The target is a CBS domain-containing protein from Gammaproteobacteria.

Target sequence: MHVADIMTTRLATIAMDDRLETIKEIFDQAPFRHLLVVEEGELVGVLTDTDLFQALSPYLGSQTEQLRDVQTLHKRAHQVMTRHPITVSPRMSLQAAASLMLDKGVSCLPVLDNGELVGIVTWKDLLRACINQGCFQG

Starting nanobody binder, numbered sequentially along the chain: QVQLQESGGGLVQPGGSLRLSCAASGTIFSLSTLGWYRQAPGKERELVASIYYVPLIKYAESVEGRFTISRDNVKNTLYLQMNSLKPEDTAMYYCRDRYSKSWGQGTQVTVSS

In silico complex, binder last:
Amino acid sequence: MHVADIMTTRLATIAMDDRLETIKEIFDQAPFRHLLVVEEGELVGVLTDTDLFQALSPYLGSQTEQLRDVQTLHKRAHQVMTRHPITVSPRMSLQAAASLMLDKGVSCLPVLDNGELVGIVTWKDLLRACINQGCFQG
Amino acid sequence: QVQLQESGGGLVQPGGSLRLSCAASGTIFSLSTLGWYRQAPGKERELVASIYYVPLIKYAESVEGRFTISRDNVKNTLYLQMNSLKPEDTAMYYCRDRYSKSWGQGTQVTVSS
């Protein structure tokens, strides 16, 4: 099996200039934990819920919230995203993709085919495929 | 590649209403964010309304309360209901995936007495 067989093609994307307020609202309402940052049809970064959490004030929504805490919501995606994300081909084997995630310490791999963004594969996708193929059976 | 085609523009009097349509053809690769934009003569194109993959809608301040963006997933069509139209809403209106490289031909909305 290859990345193309399990990858997600309905992509969750944002622009470089989207504010963290909008990104937070997206993550609050969706089960996915990563967003692809796309500008002019080109993948320019990846933004995870962890990136968002680290960029926002821990006092948001608390009784001690101040204006400077609210201002962290005005930061933009390009200020917090991971640039130059590690990407894979749709033809890469699942074993190679899993090894790459482990070796590079990343939880997702955007999928490019001849420079075009065509999908994303996550560690959960790989784990699900492994379970379905019986990889834990002895 | 997604192809998006705008329609529904026209000439209306101030206070009138129009509903713009944006029909998608082909495979819609990214549905996470769709938007309506407008461009008046001599001005830069501006984002008017956005609809995200989650139930999240954002409007430009100048149109909030008057315009409503919606999507029909069965017909694969994006709409912009424009009420209480003003002369300053006169513009060429465009729809697209907010992050795509290209623009359609647009649909002209003209508000004049």

All structures and outcomes here are computed predictions, and none has been tested by experiment.

## Mutant 1: P55E

The starting design, our first reference, has no reliable pose on the target, so its CDR2 residue P55 has no known partner. Is predicted binding impaired by P55E?

No, it is about the same. The glutamate mutant also fails to settle on the target, leaving no contacts to interpret. The reference stays.

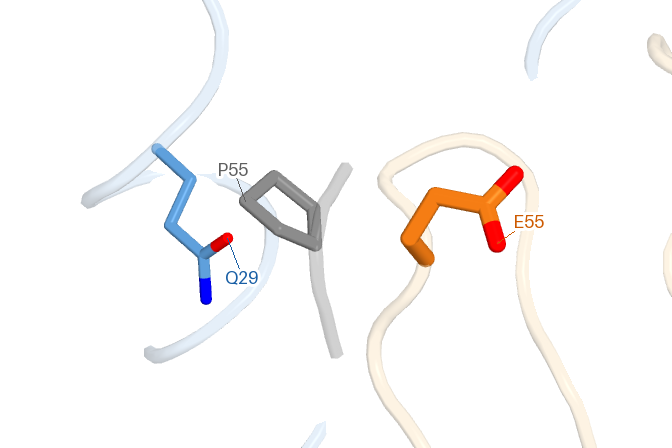
P55E near target Q29, with the old side chain in gray, the new one in orange and target residues in blue. Here and below, any dashes link polar atoms that lie close in one sampled model; the text counts only contacts that most of the models share.

## Mutant 2: K58R and S100G

Binder K58 lies in CDR2 and S100 in CDR3, both still without defined contacts. Would K58R with S100G strengthen the predicted grip?

Yes, it strengthens, and the pair becomes the reference. A pose emerges in which R58 hydrogen-bonds to T22 and forms a salt bridge with E25 on a target helix, while G100 grazes target E40 and G41. Arginine's broad, charged tip may suit this polar spot, but the two edits cannot be credited separately.

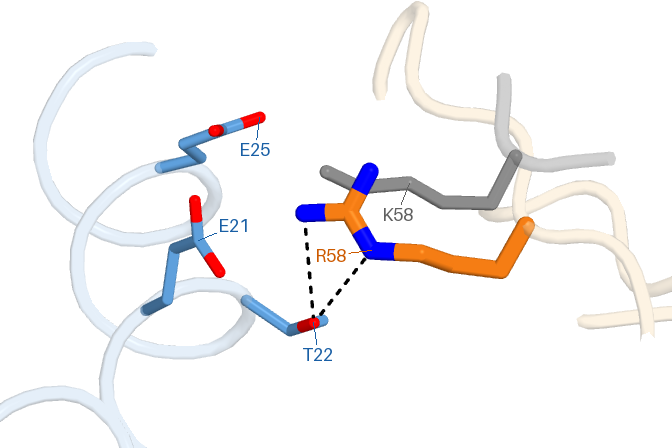
K58R with target E21, T22 and E25.

## Mutant 3: L31I and G100F

In CDR1, binder L31 rests against target R10, while G100 only brushes the target's E40 and G41. In what direction, if any, would L31I with G100F move predicted binding?

Sharply downward, so both are dropped. The mutant has no dependable pose. A phenyl ring may not fit where glycine sat, or isoleucine's branch near the backbone may disturb CDR1.

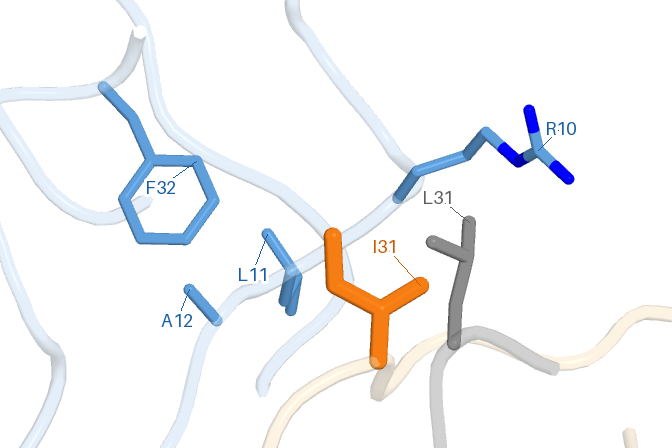
L31I with target R10, L11, A12 and F32.

## Mutant 4: Y99G

Binder Y99, in CDR3, lies against target T13, I14, A15 and V38, and its backbone hydrogen-bonds to that of target G41. After Y99G, is the binder predicted to attach better than before?

Yes, it attaches better, and this is the new reference. G99 keeps the backbone bond, but the ring's packing disappears, as does a salt bridge from binder K101 to target E42. These losses do not explain the gain; perhaps glycine lets the loop adopt a less strained shape.

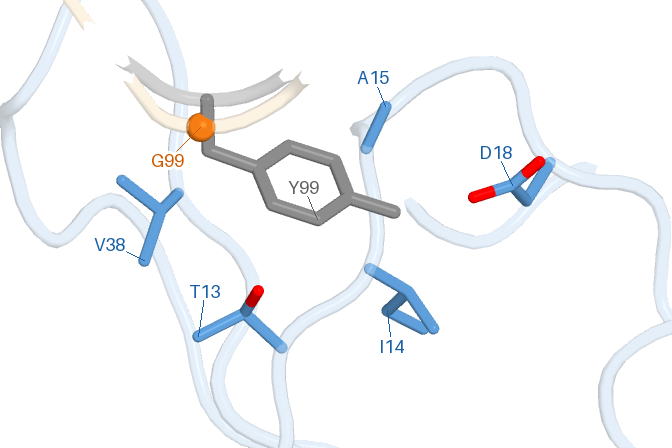
Y99G with target T13, I14, A15, D18 and V38.

## Mutant 5: L56V and R96K

Binder L56, in CDR2, leans on target T22 and E25, and R96, in CDR3, makes a salt bridge with target E40. Does L56V with R96K reduce the modelled hold?

No, the hold becomes firmer, and both edits join the reference. V56 sits against target E25 and I26, and K96 has no lasting contact. Binder R58 now also packs against T22, while V54 leaves target I26 and Q29. The shorter valine may let CDR2 settle differently, though either edit could be responsible. The bridge to E40 appears dispensable.

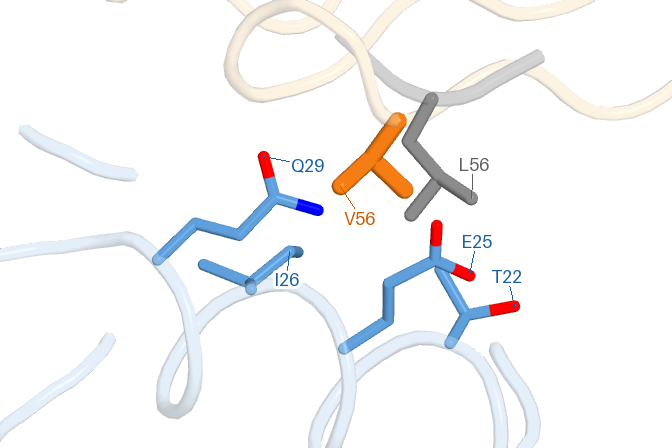
L56V with target T22, E25, I26 and Q29.

## Mutant 6: Y53W and V56L

In CDR2, binder Y53 touches target Q29, A30 and F32, and V56 touches E25 and I26. Is predicted binding impaired by Y53W with V56L?

No, it is preserved, and the reference stands. W53 reaches target A12, I26, F32 and L35 and hydrogen-bonds to the backbone of T13. L56 keeps only E25. Binder V54 regains I26 and Q29, while R58 loses its packing on T22. The larger ring seems to fit, but gains and losses may cancel.

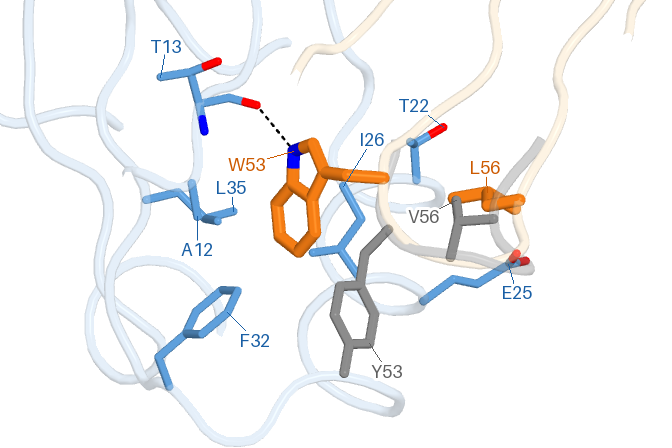
Y53W and V56L with target A12, T13, T22, E25, I26, F32 and L35.

## Mutant 7: R58D

Binder R58 packs against target T22, hydrogen-bonds to it and pairs with the charge of E25. Would R58D strengthen the predicted grip?

No, it weakens the grip and is discarded. D58 only skims T22, and binder G99 loses its backbone bond to target G41, although V54 picks up target I26, Q29 and A30. Aspartate is probably too short to replace arginine's bonds, and it brings negative charge toward an acidic site. This single edit supports a real role for R58.

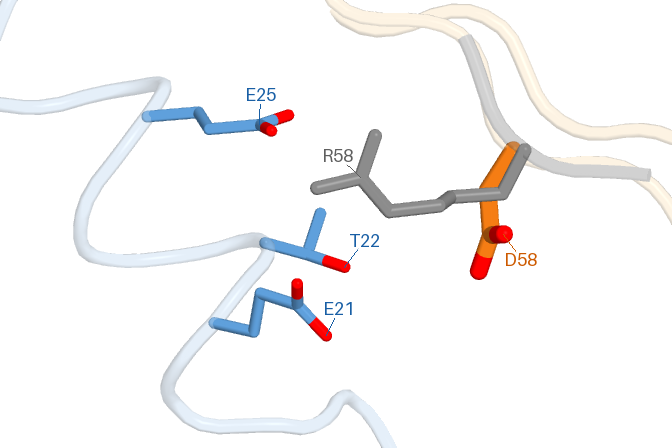
R58D with target E21, T22 and E25.

## Mutant 8: V56T and K101N

Binder V56 rests on target E25 and I26. In CDR3, K101 lies along target E40 and G41 and, in this reference, again bridges to E42. Which way, if any, would V56T with K101N move predicted binding?

Downward, so neither is kept. T56 retains valine's contacts and adds a hydrogen bond to target Q29, while N101 keeps the packing but loses the salt bridge. The cost could come from that lost charge pair or from placing a hydroxyl beside nonpolar I26.

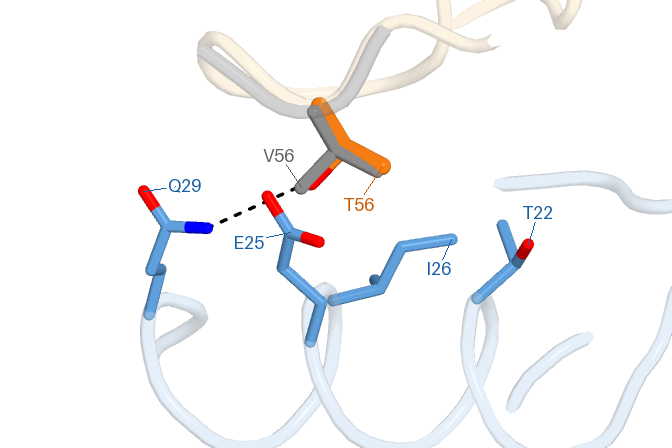
V56T with target T22, E25, I26 and Q29.

## Mutant 9: P55T

Now that the binder has a pose, its P55 can be seen resting on target Q29. After P55T, is the binder expected to attach better?

No, about as before, and proline stays. T55 makes only slight contact with Q29, and binder G99 gains a backbone hydrogen bond to target E40. Proline's rigid ring seems not to be essential here.

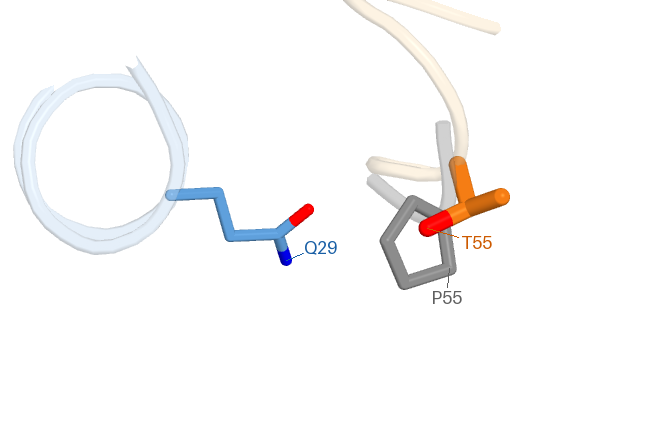
P55T with target Q29.

## Mutant 10: L31A

Binder L31 still lies against R10, in a target loop. Does L31A reduce the predicted hold?

No, the hold is essentially unaffected, and the reference is unchanged. A31 still touches R10, and binder V54 gains contact with target I26 and A30. Since a methyl group serves about as well, the rest of leucine probably contributes little.

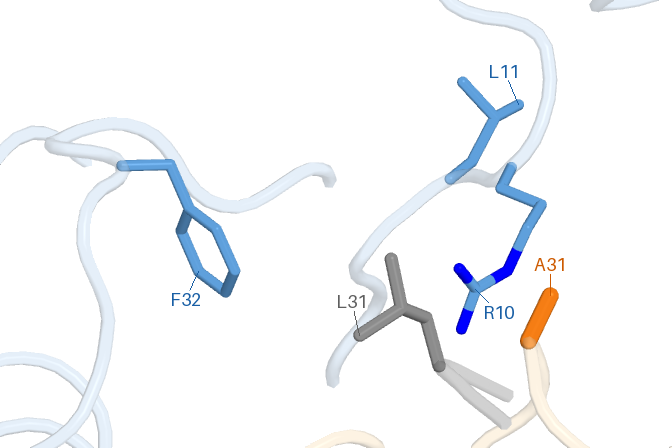
L31A with target R10, L11 and F32.

## Mutant 11: K101S

Binder K101 runs along target E40 and G41 and forms a salt bridge with E42. Is computed binding impaired by K101S?

No, it is preserved, though without a gain the lysine stays. S101 touches only E40. The bridge appears to be worth little, as is common for charge pairs exposed to water. That shifts suspicion in mutant 8 toward V56T, although serine and asparagine need not behave alike.

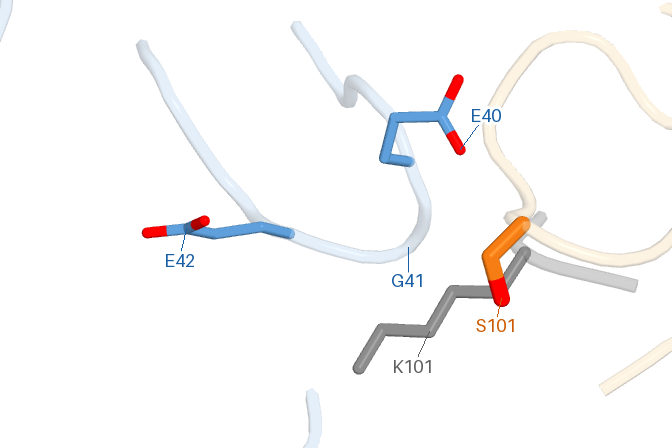
K101S with target E40, G41 and E42.

## Mutant 12: L31G and R98Y

Binder L31 contacts target R10, and R98, in CDR3, forms a salt bridge with target D18. Would L31G with R98Y strengthen the modelled grip?

Yes, it strengthens, giving a new reference. G31 just brushes target R10 and L11, while Y98 covers T13, I14 and A15, part of the patch that Y99 once occupied. Binder V54 gains target I26 and A30, G99 loses its bond to G41, and K101 comes off E40. A ring on this largely nonpolar patch is a plausible source of the gain, but glycine at 31 may also help.

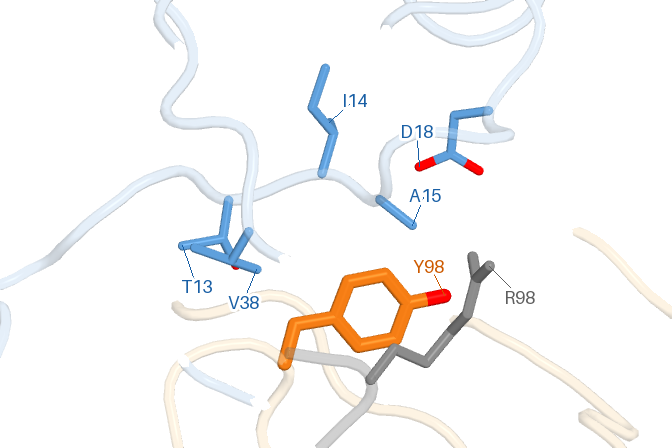
R98Y with target T13, I14, A15, D18 and V38.

## Mutant 13: Y52D and Y53F

In CDR2, binder Y52 packs against target I14, D18, T22 and I26 and hydrogen-bonds to D18. Its neighbor Y53 now rests on target A12 and F32. In what direction, if any, would Y52D with Y53F move predicted binding?

Far downward, and the pair is rejected. No reliable pose remains. Y53F removes only a hydroxyl, whereas Y52D strips away a well-packed ring and puts a negative charge near D18. Y52D is therefore the likelier cause, though it is not tested alone.

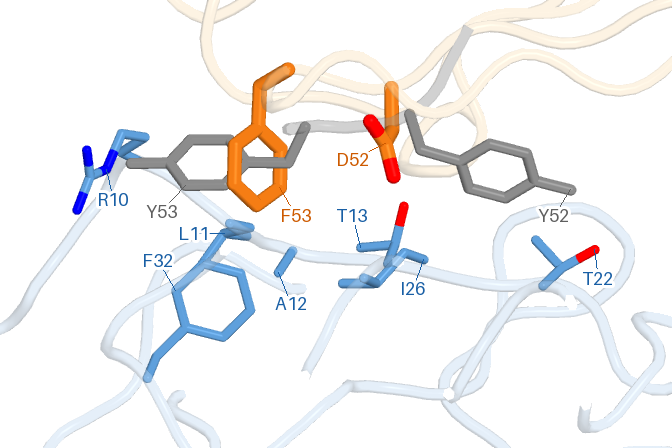
Y52D and Y53F with target R10, L11, A12, T13, T22, I26 and F32.

## Mutant 14: S32T and G100N

Binder S32, in CDR1, lightly touches target L11, as G100 does E40 and G41. After S32T with G100N, is the binder predicted to attach better?

No, it attaches less well, so the reference stays. T32 still only grazes L11. N100 makes a backbone hydrogen bond with target G41, and binder W103 gains a hydrogen bond to E40, so the contacts do not account for the decline. As in mutant 3, the loop may miss glycine's flexibility at 100, but both mutants carry a second edit.

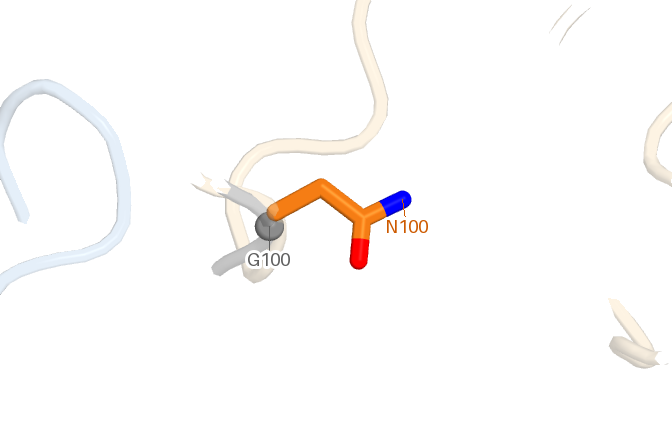
G100N, with no target residue close enough to be drawn.

## Mutant 15: V54G

Binder V54, in CDR2, sits against target I26, Q29 and A30. Does V54G reduce the predicted hold?

No, the hold becomes firmer, and the edit is kept. G54 hardly touches Q29, but binder Y53 shifts from target A12 onto A30 and P31 while staying on F32. Removing valine may give the loop the room or flexibility to seat that ring better.

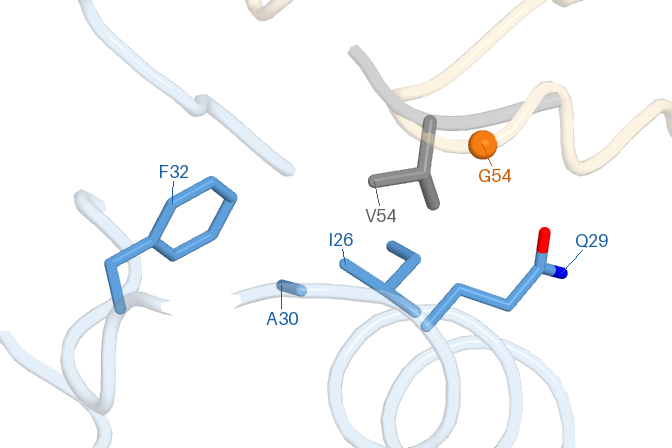
V54G with target I26, Q29, A30 and F32.

## What the predictions favor

Mutant 15 is the best design overall, with a confidently modelled interface and far better predicted binding than the start. It carries L31G, V54G, L56V, K58R, R96K, R98Y, Y99G and S100G.

Final sequence: QVQLQESGGGLVQPGGSLRLSCAASGTIFSGSTLGWYRQAPGKERELVASIYYGPVIRYAESVEGRFTISRDNVKNTLYLQMNSLKPEDTAMYYCKDYGGKSWGQGTQVTVSS

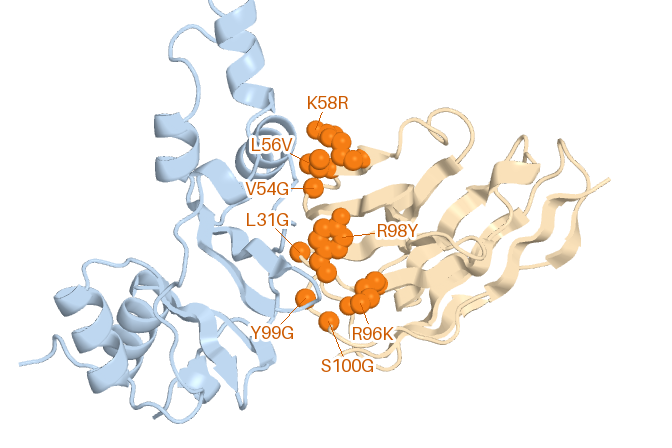
The final complex, with the target in pale blue, the binder in pale orange and side chains that differ from the start as orange spheres.

The predictions favor aromatic rings on the target's nonpolar patches. Binder Y52 lies among target I14, T22 and I26 and bonds to D18, Y53 covers A30, P31 and F32, and Y98 covers I14 and A15. Along the target helix, they favor a nonpolar side chain such as valine at binder 56, against E25 and I26, and arginine at 58 to engage T22 and E25. In CDR1, S30 hydrogen-bonds to target R10 and T33 to the backbone of T13, though neither is varied here.

Glycine is favored at binder 54 and 99, and less certainly at 100. Positions 31 and 55 tolerate some change, as does 101, even though K101 pairs with target E42 and bonds to the backbone of G115 in the final model.

The predictions argue against aspartate at binder 58 and probably at 52, both near target acids, and more tentatively against threonine at 56 or larger residues at 100. Extra hydrogen bonds alone do not ensure better predicted binding: this target appears to favor well-seated rings, with small neighbors that let the loops place them.